Interviewer: The target is the sulfurtransferase TusA from Gammaproteobacteria: MTSQSDKQLVVEIIDATGLKCPEPVMLLRNALRQVEGGTCLKLLATDPSTVRDVPTMCRFMHHQLVSQKEADGRYEFVVSARTLSPQD

The starting nanobody, numbered sequentially along its chain, is: QWQLVESGGGLVQAGGSLRLSCTASGRTLSDYGVGWYRQTAGNEREWVAFISALGLTFYADSVKGRFTISRDNAKNTVYLQMNSLKPEDTAVYYCARKEGPFIGTGRNAYWGQGTPVTVSS

Computed backbone of the complex, before any changes:
């Protein structure tokens, strides 16, 4: 039985708690550029702007937003780095 | 000089509990987020739980509701309380301090030796 996500295990987290726009999305974007395609990273944030900014960045940069959760001022995003040549 | 030491692992029956400790020497943990990871032979480390410098906690889906991470800054220690243990929780558990927010430069560079946990069925 696999986890709720059909993607791979989260191998690393990006701690952006306490940071404000644009820092959380910038950290995630930079981290995704440094990993192999298909690698799953989790962003941990407290800034509500991430609800808009992270999905937008993923669409623009062609990363897959695997999951997004929100509770009690905490925002969590699992993102898989793009795996193929960019479609740009 | 800077060291993280994990302890509290051992052999436990399924359904049992263990509390792991991650204690730092040489430097204060209070200003840093601390994560717990686990690894089985031949596999990449899997992230398990994280506690931020602000005290916010986050958990992998596979352990949510069963594991609790906490910190005691006076003792320079982070704990992982593991309840309702399953055979699939068997692994070597590592704690790591985030050196910075980036994976590329702030990857969990300060790993401990690990503490083995075996959950028998």
């Amino acid at each position: 039985m696999t986890s709720q996500s059909d993607k791979q295990l989260v191998v690393e987290i990006i701690d952006a708690t306490g940071l404000k726009c644009p820092e959380p999305v910038m950290l995630l974007r930079n981290a995704l550029r440094q990993v192999e395609g298909g690698t799953c990273l989790k962003l941990l944030a407290t800034d509500p702007s991430t609800v808009r900014d992270v999905p937008t960045m993923c669409r623009f940069m062609h990363h897959q937003l695997v999951s997004q959760k929100e509770a009690d001022g905490r925002y969590e995003f699992v993102v898989s780095a793009r795996t193929l040549s960019p479609q740009d | 000089q800077w060291q993280l030491v994990e302890s509290g692992g051992g052999l436990v029956q399924a359904g049992g509990s263990l509390r792991l400790s991650c204690t730092a020497s040489g430097r204060t943990l209070s200003d840093y987020g601390v994560g717990w990871y686990r690894q089985t032979a031949g596999n990449e480390r899997e992230w398990v739980a994280f506690i931020s410098a602000l005290g916010l906690t986050f958990y992998a889906d596979s352990v949510k509701g069963r594991f609790t991470i906490s910190r005691d800054n006076a003792k320079n220690t982070v704990y992982l309380q593991m309840n309702s243990l399953k055979p699939e929780d068997t692994a070597v558990y590592y704690c790591a301090r985030k050196e910075g927010p980036f994976i590329g430069t702030g990857r969990n560079a300060y790993w401990g030796q690990g503490t083995p946990v075996t959950v028998s069925s």

Designer: Every structure and change in binding here is a prediction, with nothing measured.

Interviewer: The first candidate combines L56I and F102L. The binder's L56, in CDR2, rests against target T17 and R74, while F102, in CDR3, grazes target L27. What happens?

Designer: The ranking hardly moves, so the start remains the running best. The binder shifts, I56 keeps only R74, and L102 has no lasting contact. A salt bridge to target E12 passes from binder K98 to R107, so gains and losses may cancel.

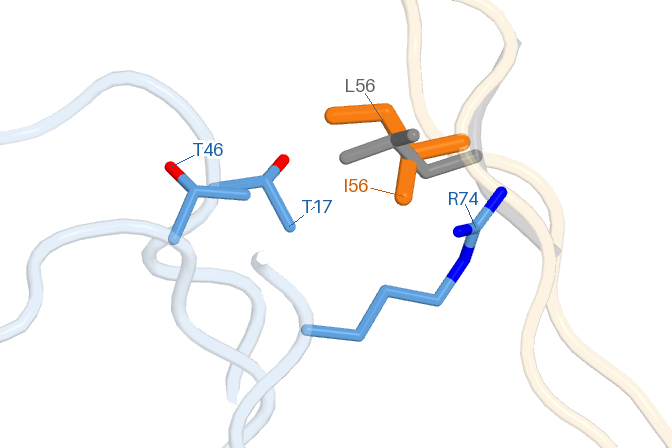
L56I beside target T17, T46 and R74, with the old side chain gray, the new one orange and target residues blue. Dashes in these pictures mark polar contacts in a single prediction; a bond that most other predictions lack is treated as absent in the text.

Interviewer: What about L56I with L54E? Both CDR2 leucines lie against target T17.

Designer: This comes out ahead in the prediction and becomes the running best. In a shifted pose, I56 meets target T46 and R74, E54 only brushes T17, and the framework leaves target L9 and V10. Isoleucine's branching may fit this patch better, though this candidate cannot separate the swaps.

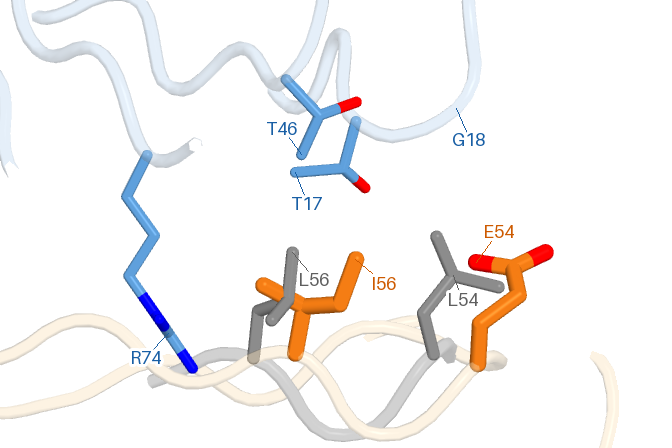
L56I and L54E with target T17, G18, T46 and R74.

Interviewer: In that pose, binder I103 pairs its backbone with target I13 and leans on D15, while binder R107 skims target E12, Q34 and V35. How do I103H and R107Y fare?

Designer: They rank lower. H103 has no stable partner, and Y107 just grazes E12. Losing the backbone pairing is a plausible cause, despite restored framework contacts.

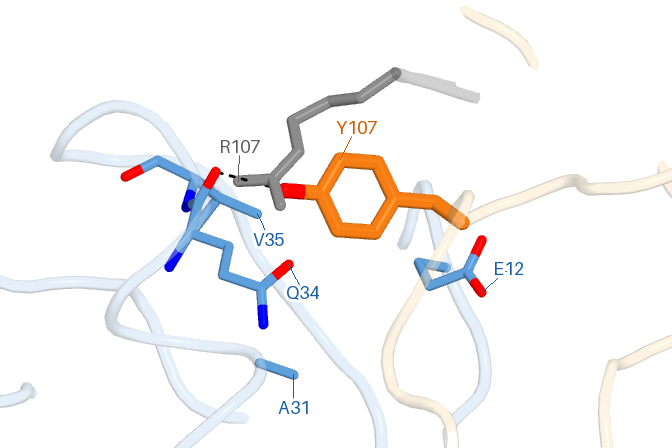
R107Y near target E12, A31, Q34 and V35, with the old binder overlaid on the new pose.

Interviewer: And Y59R with G106I? Y59 in CDR2 has no regular contact, and G106 in CDR3 lightly touches target E12.

Designer: The predicted effect is negative. Yet R59 just reaches target E76, I106 settles against V11, and binder P101 gains a backbone hydrogen bond to target D15. These contacts don't explain the decline.

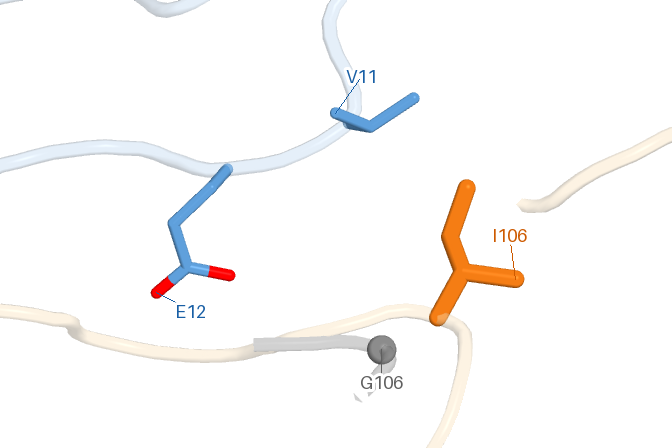
G106I with target V11 and E12.

Interviewer: Binder S52 sits against target T17, and I103 holds target I13 and D15. What do S52I and I103L do?

Designer: The candidate falls far behind in the prediction, with no reliable placement on the target. Extra bulk at 52 or altered branching at 103 could spoil a close fit.

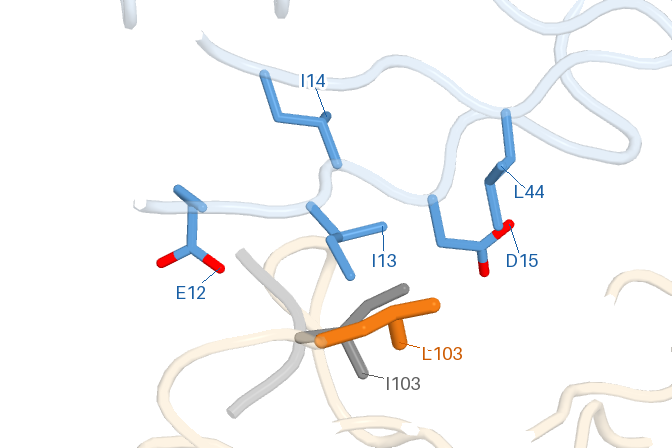
I103L among target E12, I13, I14, D15 and L44.

Interviewer: The backbone of T57, in CDR2, hydrogen-bonds to target R74. Does T57Q matter?

Designer: It ranks about level and isn't kept. Binder T105 gains a hydrogen bond to target E12, and Q57 retains the R74 bond, presumably because that needs no particular side chain.

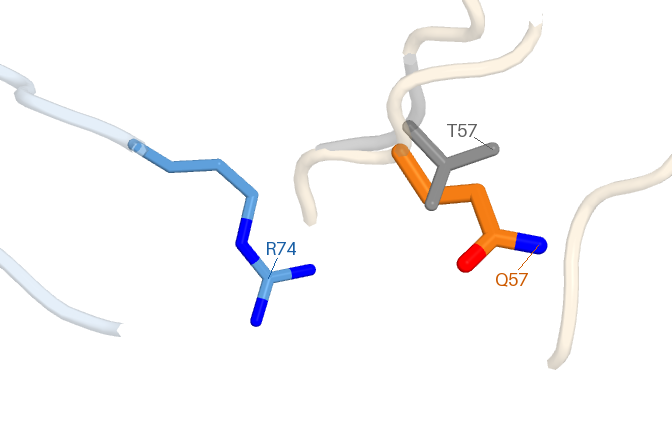
T57Q beside target R74.

Interviewer: K98 in CDR3 hydrogen-bonds to the backbone of target D15. What about K98Y?

Designer: Predicted binding is much the same, so lysine stays. Y98 makes no lasting contact, but the pose shifts and the binder backbone bonds to target D15 through P101, and to E12 and I13 through G104. That may compensate.

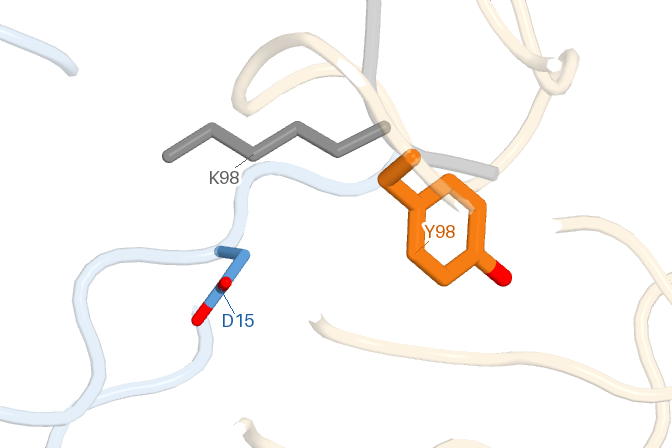
K98Y beside target D15.

Interviewer: Suppose G33Y accompanies R107L. G33 in CDR1 grazes target D15, and R107 skims target E12, Q34 and V35.

Designer: That is computed to be strongly unfavorable, and no trustworthy pose emerges. Tyrosine may not fit where glycine sits, or losing arginine's charge near E12 may hurt.

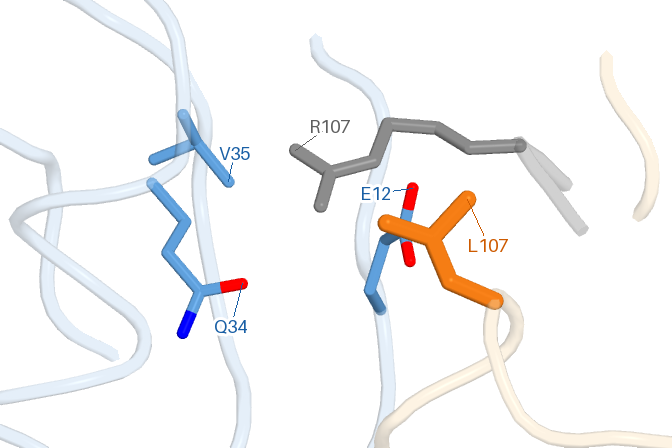
R107L near target E12, Q34 and V35, with the variant overlaid on the earlier pose.

Interviewer: How about K98N with P101S? K98 has its bond to target D15, and P101 brushes target I13, I14, D15 and L27.

Designer: It is roughly a tie, leaving the running best in place. The pose moves, N98 only grazes D15, and S101 loses touch, suggesting the old contacts contribute little.

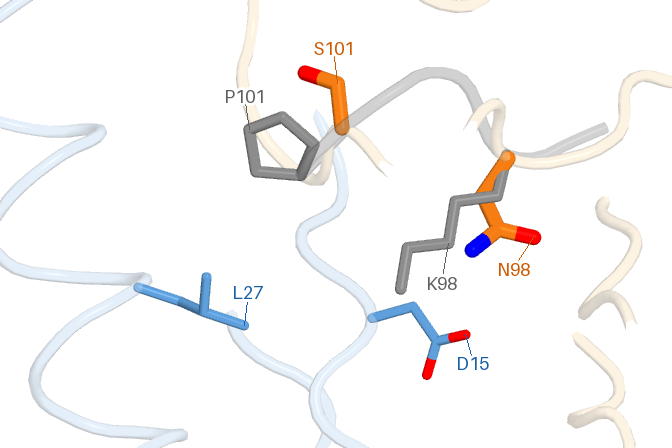
K98N and P101S with target D15 and L27.

Interviewer: A53 in CDR2 has no consistent target contact. What does A53S bring?

Designer: No appreciable change in rank, and it is dropped. Serine finds no partner either, so its hydroxyl probably adds nothing.

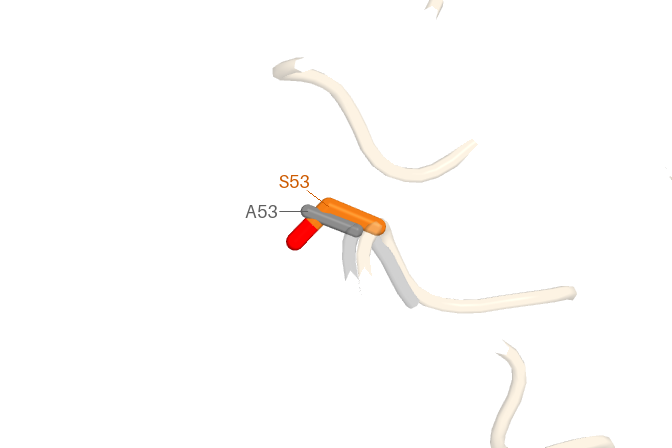
A53S, with no target residue near enough to draw.

Interviewer: Take F50K with F102V. Binder F50 covers target D15 and L44, and F102 now lies against target E12, I14 and A31.

Designer: The modelled interaction gets much weaker, and the binder cannot be placed with confidence. Removing both rings likely costs packing, and lysine would put a charge beside nonpolar L44.

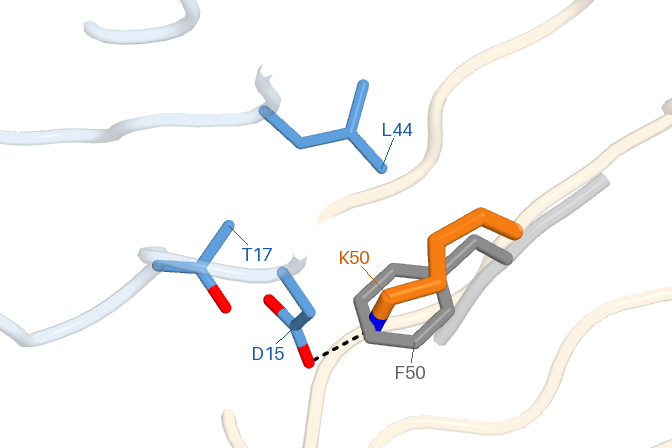
F50K with target D15, T17 and L44.

Interviewer: What of K98L with N108G? K98 bonds to target D15, while N108, also in CDR3, has no steady partner in this pose.

Designer: The pair ranks higher and joins the running best. Neither new residue holds the target. Instead, the backbones of binder P101 and G104 bond to target D15 and E12, and binder K64 forms a salt bridge with target E76, though F50 leaves target L44. The swaps may let CDR3 settle differently, but K98Y gives similar backbone bonds without a gain, so that explanation is incomplete.

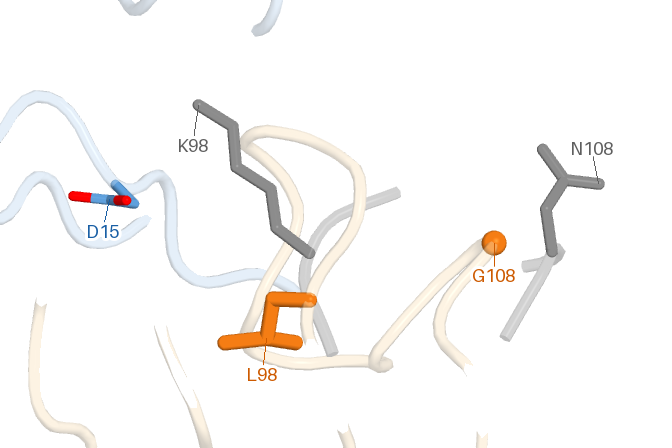
K98L and N108G with target D15.

Interviewer: Binder I103 and G104 now both pair with the backbone of target I13. I103 also presses on I13 and D15, and G104 bonds to E12. What follows from I103W and G104K?

Designer: A large negative effect is predicted, with no dependable pose. Backbone pairing needs a close approach, which these larger side chains may obstruct.

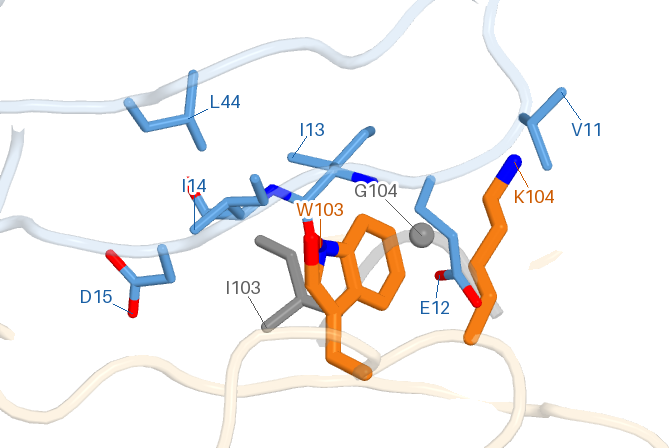
I103W and G104K among target V11, E12, I13, I14, D15 and L44.

Interviewer: And P101L with F102Y? P101 pairs with the backbone of target D15, and F102 rests on target E12 and I14.

Designer: The ranking holds steady, and neither is kept. L101 preserves the backbone bond and reaches target L27, while Y102 sits as phenylalanine does. Retaining the backbone bond and the ring seems sufficient.

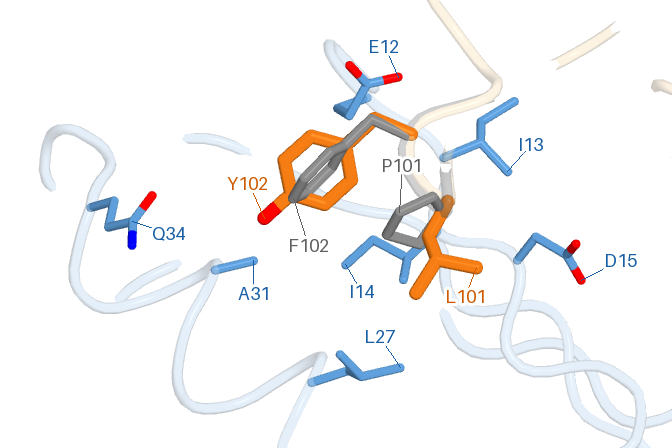
F102Y and P101L near target E12, I14, D15 and L27.

Interviewer: Binder T57 still meets target R74 through its backbone. How does T57Y do?

Designer: The modelled interaction gets stronger, making this the running best. Y57 keeps the backbone bond, adds a hydrogen bond to R74 and lies against it. A ring with a hydroxyl plausibly suits arginine's flat, polar end, where glutamine adds no contact. Binder I56 also reaches target T17, and R107 forms a salt bridge with target E12, although binder D61 nears the like-charged target E76.

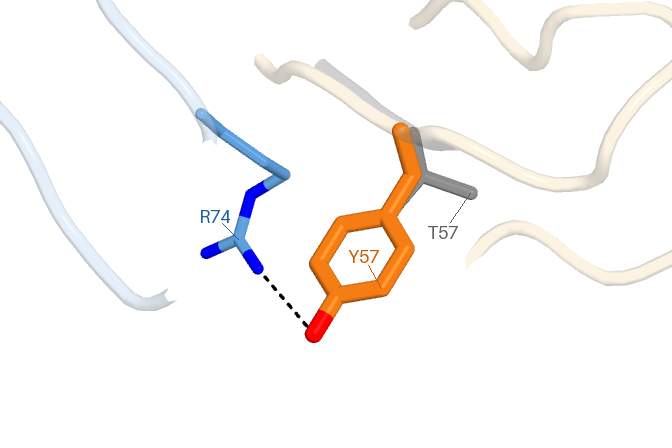
T57Y beside target R74.

Interviewer: What about I103H alone, given that isoleucine's hold on target I13 and D15?

Designer: It comes out behind in the prediction. The pose shifts, H103 keeps no regular contact, and binder P101 loses its bond to D15. The more polar ring apparently cannot seat the loop as isoleucine does, consistent with the earlier histidine candidate.

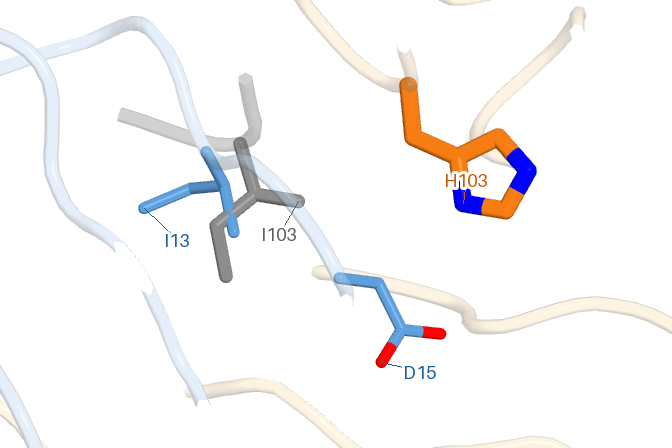
I103H near target I13 and D15, with the old binder overlaid on the new pose.

Interviewer: Consider F102L with G104D. F102 covers target E12 and I14, and G104's backbone bonds to target E12 and I13.

Designer: That ranks far lower. In a shifted pose, L102 merely brushes target A31 and D104 disengages. Aspartate may crowd the backbone pairing and repel E12, though the lost ring could also matter.

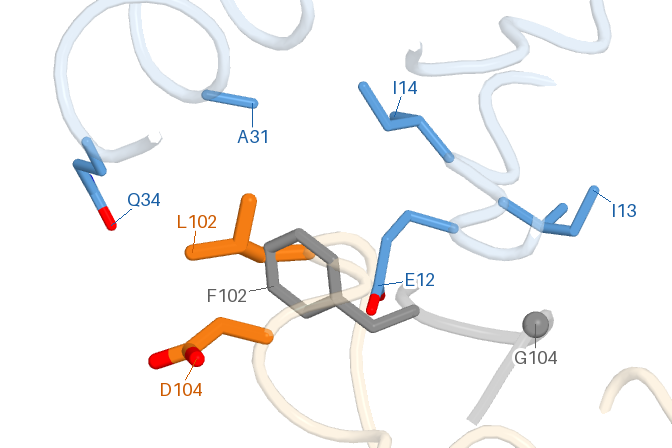
F102L and G104D with target E12, I13, I14, A31 and Q34.

Interviewer: Binder I56 nestles among target T17, T46 and R74. What if I56L restores the leucine?

Designer: The reversal is computed to be unfavorable, and L56 retains only T46. These side chains are the same size, so shape is the likely reason. The preference may depend on context, since L56I with F102L only ties the start.

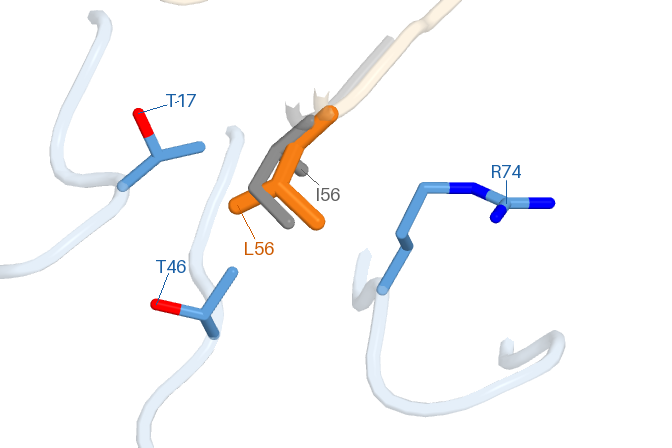
I56L with target T17, T46 and R74.

Interviewer: And Y57E with P101Q? Y57 bonds to and lies along target R74, while P101 pairs with target D15.

Designer: The modelled interaction weakens, so the running best stands. The backbone bonds survive, but tyrosine's additional R74 contacts vanish and binder I56 leaves target T17. Glutamate's opposite charge seems a poor substitute for the ring, though P101Q may share responsibility.

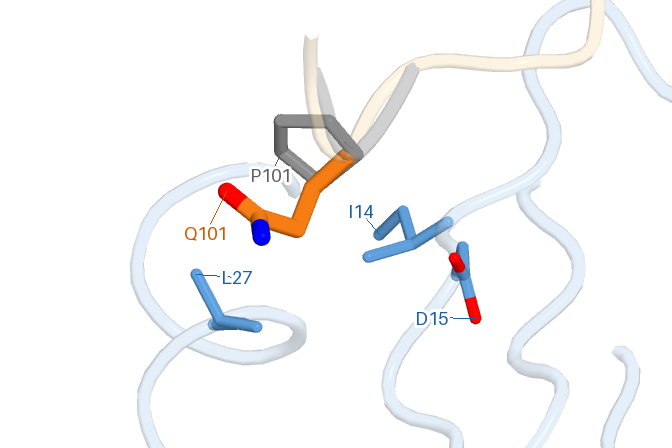
P101Q with target I14, D15 and L27.

Interviewer: Which design is best overall?

Designer: The one carrying L54E, L56I, T57Y, K98L and N108G, which ranks far higher than the start and has a confidently predicted interface: QWQLVESGGGLVQAGGSLRLSCTASGRTLSDYGVGWYRQTAGNEREWVAFISAEGIYFYADSVKGRFTISRDNAKNTVYLQMNSLKPEDTAVYYCARLEGPFIGTGRGAYWGQGTPVTVSS

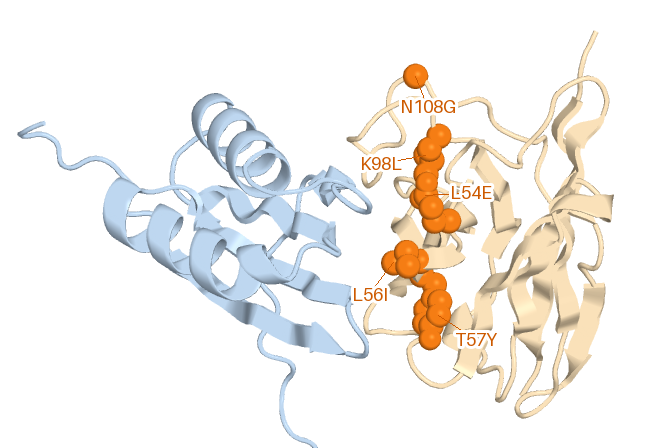
The whole final complex, with the target pale blue, the binder pale orange and side chains that differ from the start as orange spheres.

Interviewer: What does this target want from a binder?

Designer: The predictions favor CDR2 packing around target T17, T46 and R74, with isoleucine at 56 and tyrosine at 57, beside F58. They also favor a CDR3 backbone, from 101 to 105, hydrogen-bonded along target E12 to D15. That goes with an aromatic ring at 102, isoleucine at 103 and glycine at 104, while 101 is more tolerant. L98 and G108 are favored together, probably indirectly. Binder D61, K64 and R107 add salt bridges to target K69, E76 and E12, respectively.

The predictions argue against leucine at 56 and histidine at 103. Less certainly, because the evidence comes from paired swaps, they also discourage glutamate at 57, other replacements at 103, bulk or charge at 104, larger side chains at 33, 52 or 106, and removing the rings at 50 and 102.